Scientist: The surface this minibinder covers combines a helical stretch with neighbouring strands and loops. It belongs to the probable inactive nicotinamidase At3g16190, from flowering plants.

The target sequence is MAERWRNTALLVIDMQNDFIEEGAVTQVKGGKSIVPNVIRVVELARQRGILVIWVVREHDRQGRDVELFRRHNYSSEKVGPVIKGTVGAELVDGLMINEEDDYKIVKTRFSAFFSTNLHSFLQTSGVTKLVIAGVQTPNCIRQTVFDAVALDYPNVTVITDATAAATPEIHTANILDMKNIGVKTPTLHEWSEELA

The 90-residue starting binder is MDERAREFLERLRIHFEYFVRNSEHDRKDIPMLVKVVLKEAFEEFPDFSPEEIDELVDEVFEIFLSLGDEMGFTEEELKEMFRKALKKLQ

Here is the predicted structure of the unmutated complex.
């Protein structure tokens, strides 16, 4: 294990069928294209002994726990996105939780930190370095990253071609905002070479 | 005991007490924390002799045990969690 990756966790955010696959109501249009890169980031993290944390959104069938602006998507007649136990809430093909080594966080809001035990788990685990992949850059990625900076994580990294938004313009603008608050924004290639 | 190890244990004690008492956690979180904390201990102190690492592991165990009742785990359950985690590290 390389000393550089000591105290590091990878957060893989919202790489679920209802956010990625074509035809899904809540599809992030740039999301499908990054799936190969997210698979590679997870492989590298495991090779480096980095703790992999799967951050997923799962909602009650009646939408009792969704944000107000989304609640209209859930009723007895509508199957809303990422309902717990459905295929839509499952990770996309090629991404699989290692039940022995990985940790899973379920969230119902944008930030992985909001109303979850993530921060306390990371503090107990001695994690000080966060690497972020997934979707989508202006929402779940953004609020998670801004919370991490606000919580004084000294090393926050967003892998730019393993994160995505609906358009390149939205993605680039949000990456710039994150960079301006001290977040590292390497490509997958650049990140893969940091210990080579 | 080495000062670096003492600092590691103090940080662990503070954060683990907070995790158990002040955060929402699931019973399944504890085996994962045992694995991650022990892995960290072996990685932070690669220069420790077998005796030194055993002493450190014993101190980590005592921290988890001190909150066993609040977590709903017996000493025997914690011993088994530690045994499983150590088997993978050694």
């Amino acid at each position: 294990m390389a000393e550089r990756w000591r105290n590091t966790a990878l957060l893989v955010i919202d790489m679920q069928n209802d956010f990625i696959e074509e035809g899904a109501v809540t599809q992030v249009k740039g999301g499908k294209s990054i799936v190969p890169n997210v698979i590679r980031v997870v492989e590298l993290a495991r090779q480096r002994g980095i703790l992999v944390i799967w951050v997923v959104r799962e909602h009650d069938r009646q939408g009792r726990d969704v944000e107000l602006f989304r609640r209209h998507n859930y009723s007895s007649e509508k199957v809303g996105p990422v309902i717990k136990g459905t295929v839509g809430a499952e990770l996309v093909d090629g991404l699989m939780i290692n039940e022995e080594d990985d940790y899973k966080i379920v969230k119902t809001r944008f930030s992985a930190f909001f109303s979850t035990n993530l921060h306390s788990f990371l503090q107990t685990s001695g994690v000080t370095k966060l690497v972020i992949a997934g979707v989508q850059t202006p929402n779940c990625i953004r609020q998670t990253v801004f919370d991490a900076v606000a919580l004084d994580y000294p090393n926050v990294t967003v892998i730019t071609d393993a994160t995505a938004a609906a358009t390149p313009e939205i993605h680039t603008a949000n990456i710039l905002d994150m960079k301006n608050i001290g977040v590292k924004t390497p490509t997958l290639h650049e990140w893969s070479e940091e210990l080579a | 005991m080495d000062e670096r190890a003492r600092e590691f244990l103090e940080r662990l004690r503070i954060h683990f007490e907070y995790f158990v008492r002040n955060s929402e956690h699931d019973r399944k979180d504890i085996p994962m924390l045992v694995k991650v904390v022990l892995k960290e201990a072996f990685e932070e102190f690669p220069d420790f002799s077998p005796e030194e690492i055993d002493e450190l592991v014993d101190e980590v165990f005592e921290i988890f045990l001190s909150l066993g009742d609040e977590m709903g785990f017996t000493e025997e359950e914690l011993k088994e969690m530690f045994r499983k985690a150590l088997k993978k590290l050694q």

Colleague: All the structures and binding effects we discuss are computed predictions, not measurements.

Scientist: Does S23T damage binding to the target?

Colleague: It doesn't; predicted binding improves. In the binder's loop, Ser23 and its replacement both only graze target Asn117 and Ser120. Threonine keeps the hydroxyl and adds a methyl group, which may steady the loop, though the contacts show no clear cause. This mutant becomes the working design, the base for further swaps.

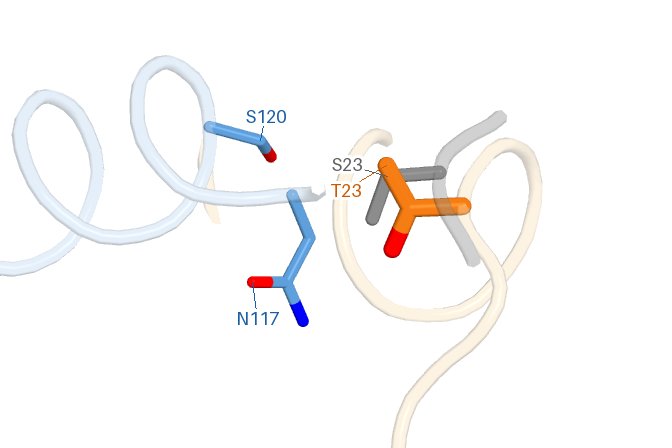
S23T beside target Asn117 and Ser120, with the old side chain gray, the new one orange and target residues blue. Each close-up shows one of several predicted models, with close polar atoms joined by dashes; the text goes by what most predictions agree on, which may be fewer bonds.

Scientist: Is H15N enhancing, neutral or detrimental for affinity?

Colleague: Neutral, by prediction. His15, in the binder's first helix, rests against target Gln123 and Thr124, with a backbone hydrogen bond to the latter. Asparagine preserves all this and adds a hydrogen bond to the backbone of Gln123, without evident benefit. The working design keeps histidine.

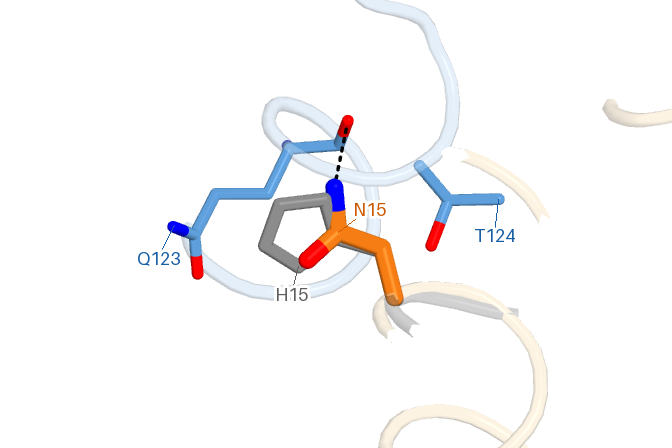
H15N with target Gln123 and Thr124.

Scientist: How would you describe the impact of H25Y on binding?

Colleague: Positive, the predictions say. Either ring at this binder loop position only brushes target Asn117. Elsewhere, binder Lys35 loses a salt bridge to target Glu100, and binder Glu44 eases off target Arg6, so the contacts don't explain the gain. Tyr25 joins the working design.

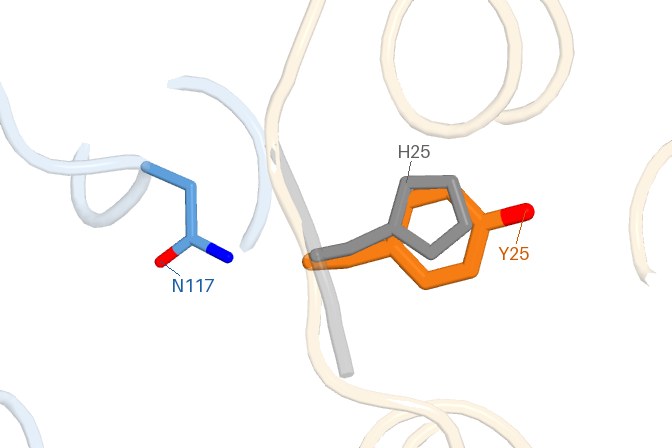
H25Y near target Asn117.

Scientist: Does R13Y+D47E make the binder stickier?

Colleague: No, it is predicted to be far less sticky. Neither Arg13 in the binder's first helix nor Asp47 in a loop has a lasting target contact, yet the mutant has no reliable docked position. An effect on the binder's own fold is possible. Neither swap is kept.

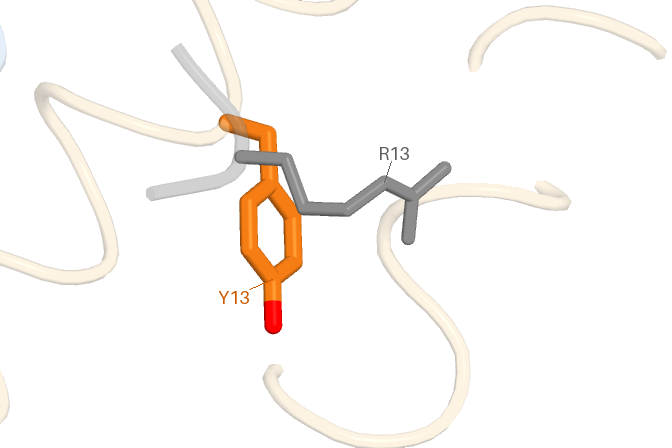
R13Y, overlaid on the working design's pose.

Scientist: If L12D+T23R were the only difference from the working design, would binding remain the same?

Colleague: No, it is expected to fall sharply. Binder Leu12, in the first helix, skims target Thr124, while binder Thr23 now lies against target Asn117. The mutant cannot be placed with confidence. Aspartate might destabilize the helix, or arginine crowd the loop, and both are dropped.

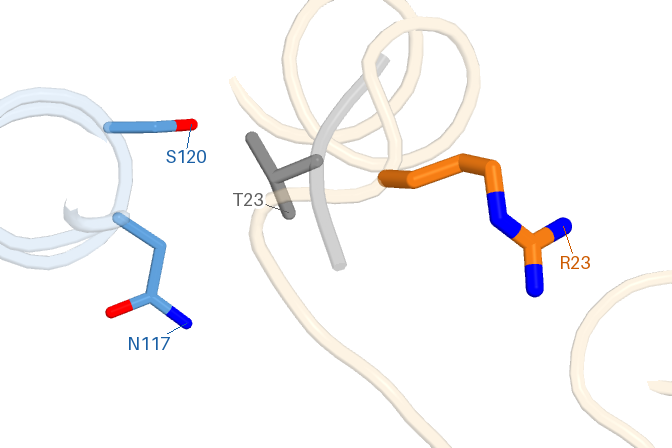
T23R, overlaid on the working design's pose, with target Asn117 and Ser120.

Scientist: How would F16Y+K35M change the interaction?

Colleague: It would greatly weaken it, as modelled. Phe16 in the binder's first helix presses on target Thr124, and Lys35 in its second hydrogen-bonds to the backbone of target Glu100. Tyrosine adds a polar hydroxyl, and methionine's side chain cannot donate that bond. Either could matter, but the new contacts are uncertain. The working design stands.

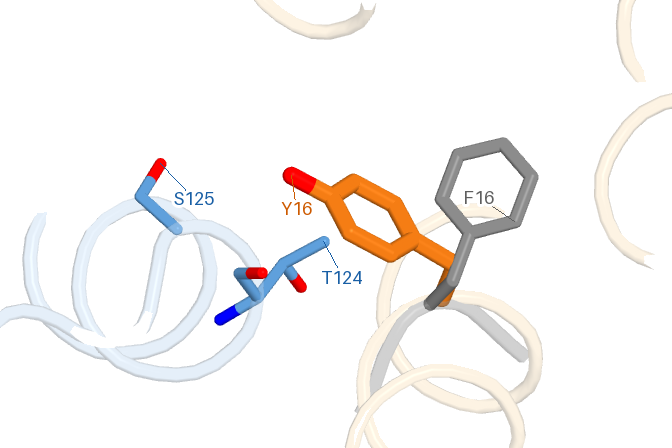
F16Y, overlaid on the working design's pose, with target Thr124 and Ser125.

Scientist: Does F16D+D29Y harm binding?

Colleague: It does; predicted binding suffers badly. The binder gives up the ring against target Thr124, along with Asp29 in its second helix, which hydrogen-bonds to target Tyr103 and Asn117. No dependable complex emerges. Charge at a packing site or bulk at a small polar site could be responsible, and neither swap stays.

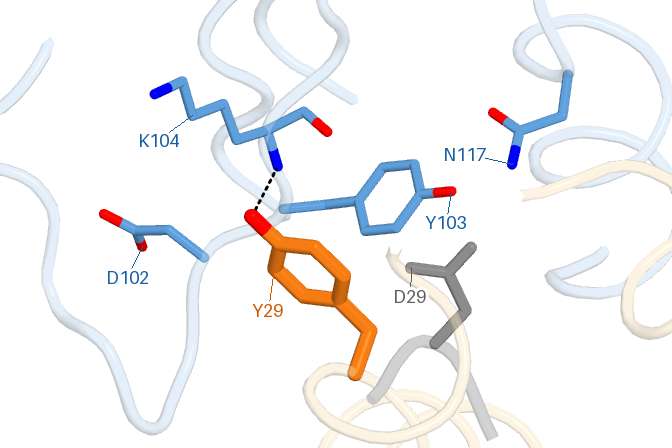
D29Y among target Asp102, Tyr103, Lys104 and Asn117.

Scientist: How would you classify the effect of M32Y+K35A on affinity?

Colleague: Strongly detrimental, by prediction. Met32, in the binder's second helix, nestles among target Asp101, Asp102, Tyr103 and Phe121. A rigid ring may not fit where flexible methionine does, while alanine removes the amine that reaches target Glu100. The mutant's placement is unresolved, neither swap can be singled out, and both are discarded.

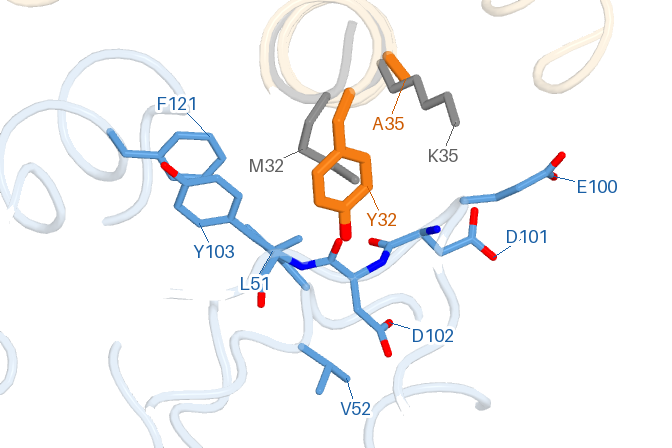
M32Y+K35A, overlaid on the working design's pose, with target residues including Glu100, Tyr103 and Phe121.

Scientist: What impact does D29S+E40D have?

Colleague: A positive one on computed binding. Both swaps shorten side chains in the binder's second helix. Ser29 keeps the hydrogen bond and packing with target Tyr103 but loses the bond to Asn117. Binder Asp40 hydrogen-bonds to target Asn7, as glutamate does. Binder Glu24 also regains its backbone hydrogen bond to target Asn117. Less negative charge near the target's acidic loop may help, but neither swap can take sole credit. Both enter the working design.

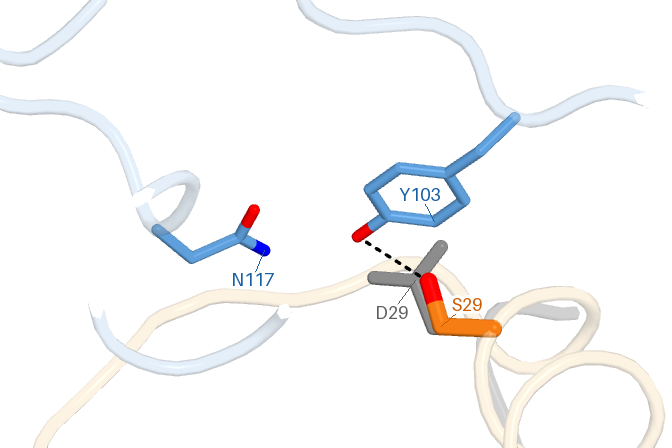
D29S with target Tyr103 and Asn117.

Scientist: Does H15N make this version stickier?

Colleague: No, much less sticky in the predictions. Asparagine again keeps histidine's contacts with target Gln123 and Thr124 and adds a bond to the Gln123 backbone. This time, though, binder Glu24 loses its backbone bond to target Asn117, which may contribute. A swap that is neutral in one background can be costly in another. His15 stays.

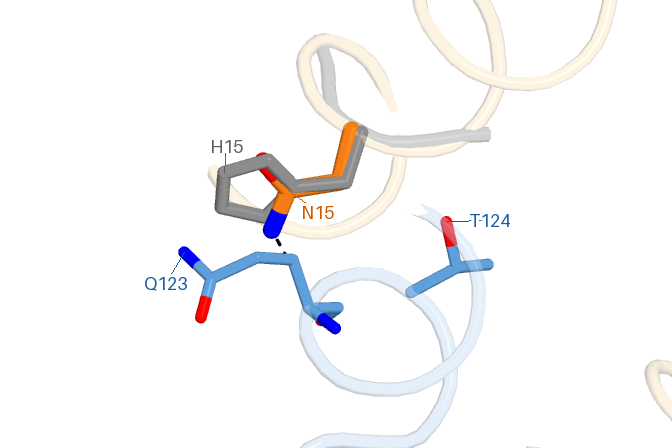
H15N beside target Gln123 and Thr124.

Scientist: With F16Y as the only difference, would binding hold level?

Colleague: No, it is predicted to decrease. Both rings lean on target Thr124, so the added hydroxyl may be poorly accommodated, perhaps shielded from water without a partner. The binder keeps Phe16.

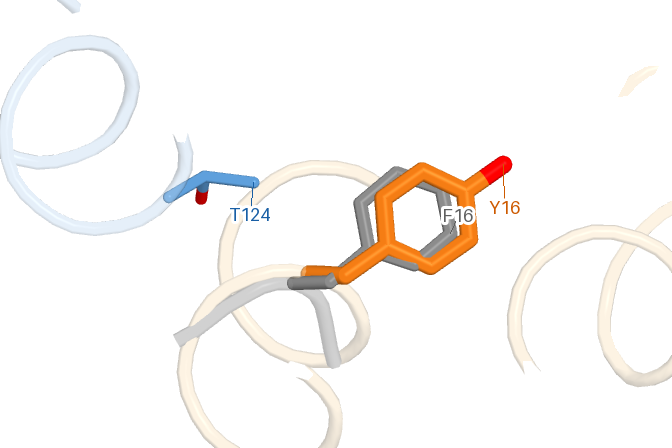
F16Y next to target Thr124.

Scientist: What would F19I do to the interaction?

Colleague: It would severely weaken the modelled interaction. Phe19, in the binder's first helix, spans target Asn117, Ser120 and Phe121, and with isoleucine there is no convincing bound arrangement. Both are hydrophobic, so the ring's reach and flat shape probably matter. Phe19 remains.

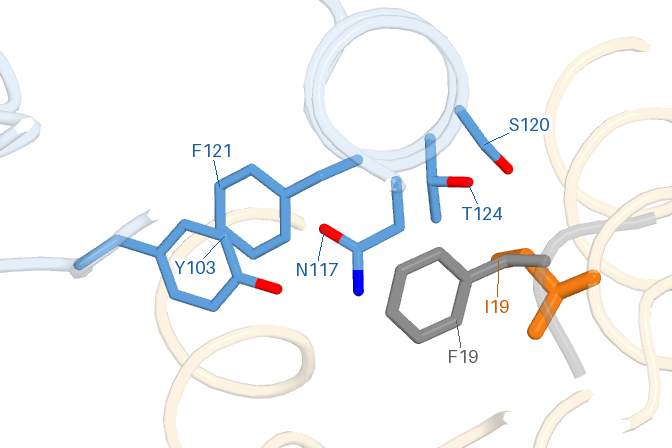
F19I, overlaid on the working design's pose, with target residues including Asn117, Ser120 and Phe121.

Scientist: Is F16N+E24N damaging?

Colleague: It is; predicted binding drops steeply, and the new contacts can't be trusted. Asparagine replaces the binder ring that meets target Thr124, consistent with that position preferring a nonpolar group. But binder loop residue Glu24, with its backbone bond to target Asn117, changes too and may share the blame. The pair is set aside.

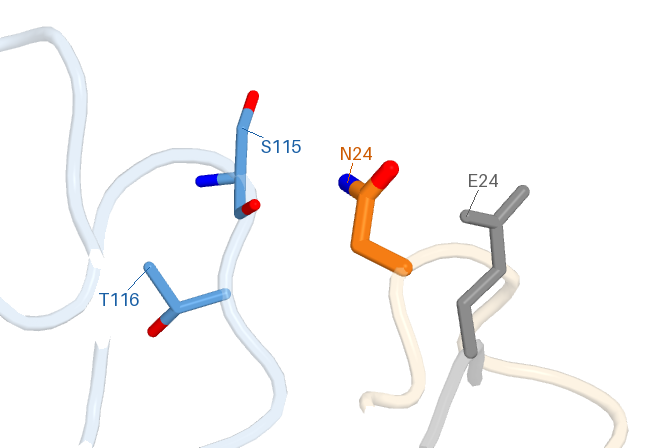
E24N near target Ser115 and Thr116.

Scientist: Would you call H15R+V36Q enhancing, neutral or detrimental?

Colleague: Neutral for computed affinity. Binder Arg15 retains histidine's contacts and adds a hydrogen bond to the backbone of target Gln123. In the binder's second helix, Gln36 sits against target Leu51 and Ser125, as valine does. The longer side chains' carbon stems may preserve the packing. The working design is unchanged.

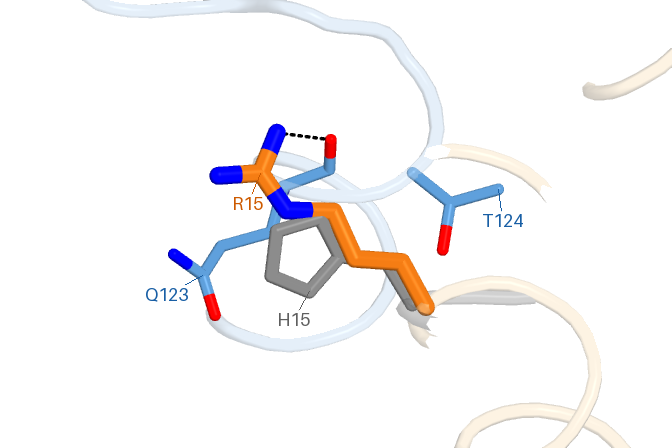
H15R with target Gln123 and Thr124.

Scientist: Is the binder stickier with E44W?

Colleague: No, about equally sticky, by prediction. Glu44, in the binder's second helix, has only glancing contact with target Arg6 and Asn7, and tryptophan merely grazes Arg6. A large ring seems to find little to grip at this edge, and it isn't adopted.

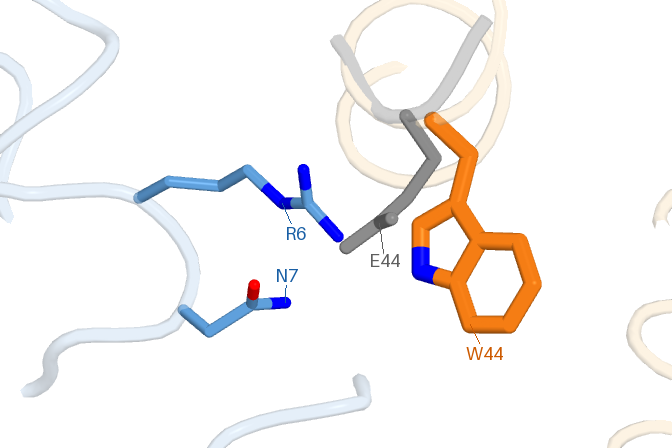
E44W near target Arg6 and Asn7.

Scientist: Would binding stay the same with L33E alone?

Colleague: No, a large decrease is expected. Leu33, in the binder's second helix, tucks against target Phe121 and Thr124, whereas the mutant has no well-defined binding position. Burying a carboxylate beside that aromatic ring is probably costly. Leucine stays.

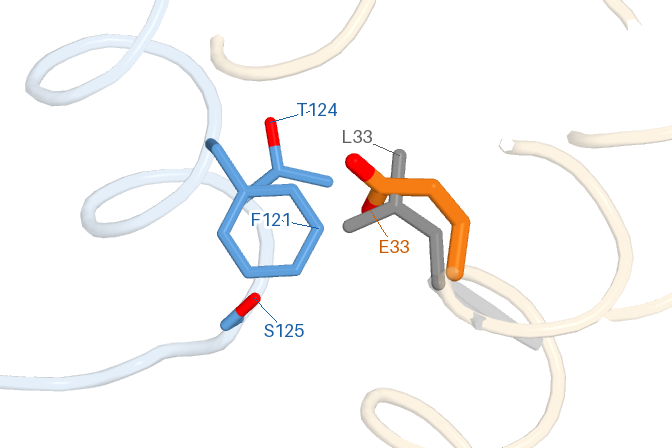
L33E, overlaid on the working design's pose, with target Phe121, Thr124 and Ser125.

Scientist: Which design comes out best overall?

Colleague: The one carrying S23T+H25Y+D29S+E40D. It is predicted to bind far better than the start, with a confidently modelled interface.

Its sequence is MDERAREFLERLRIHFEYFVRNTEYDRKSIPMLVKVVLKDAFEEFPDFSPEEIDELVDEVFEIFLSLGDEMGFTEEELKEMFRKALKKLQ

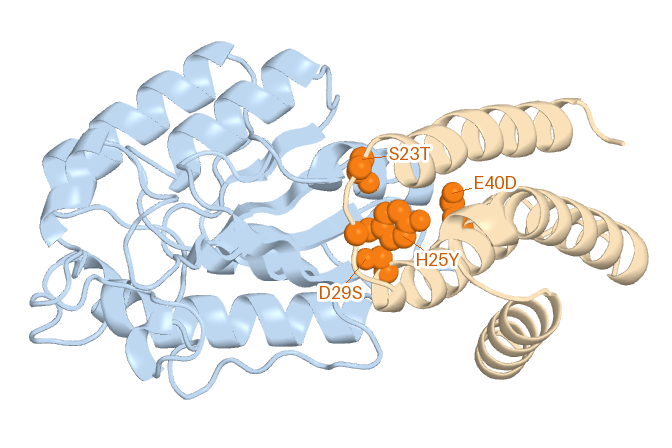
The final complex, with the target pale blue, the binder pale orange and side chains that differ from the start as orange spheres.

Scientist: So what does this target want from a binder?

Colleague: The predictions favor nonpolar cover over the target helix from Asn117 to Thr124, supplied by binder Phe16, Phe19 and Leu33, each supported by a single swap. Flexible Met32 and hydrogen-bonding Lys35 also look worth keeping in the binder, though that evidence comes from paired swaps.

Around this core, they favor Thr23 and Tyr25 in the binder's loop and, taken together, the short polar Ser29 and Asp40, facing target Tyr103 and Asn7 respectively. The binder tolerates Arg15 with Gln36, or Trp44, without predicted gain. Avoid charge at its position 33, polar replacements at 16, loss of the ring at 19, and Asn15 once Ser29 and Asp40 are present.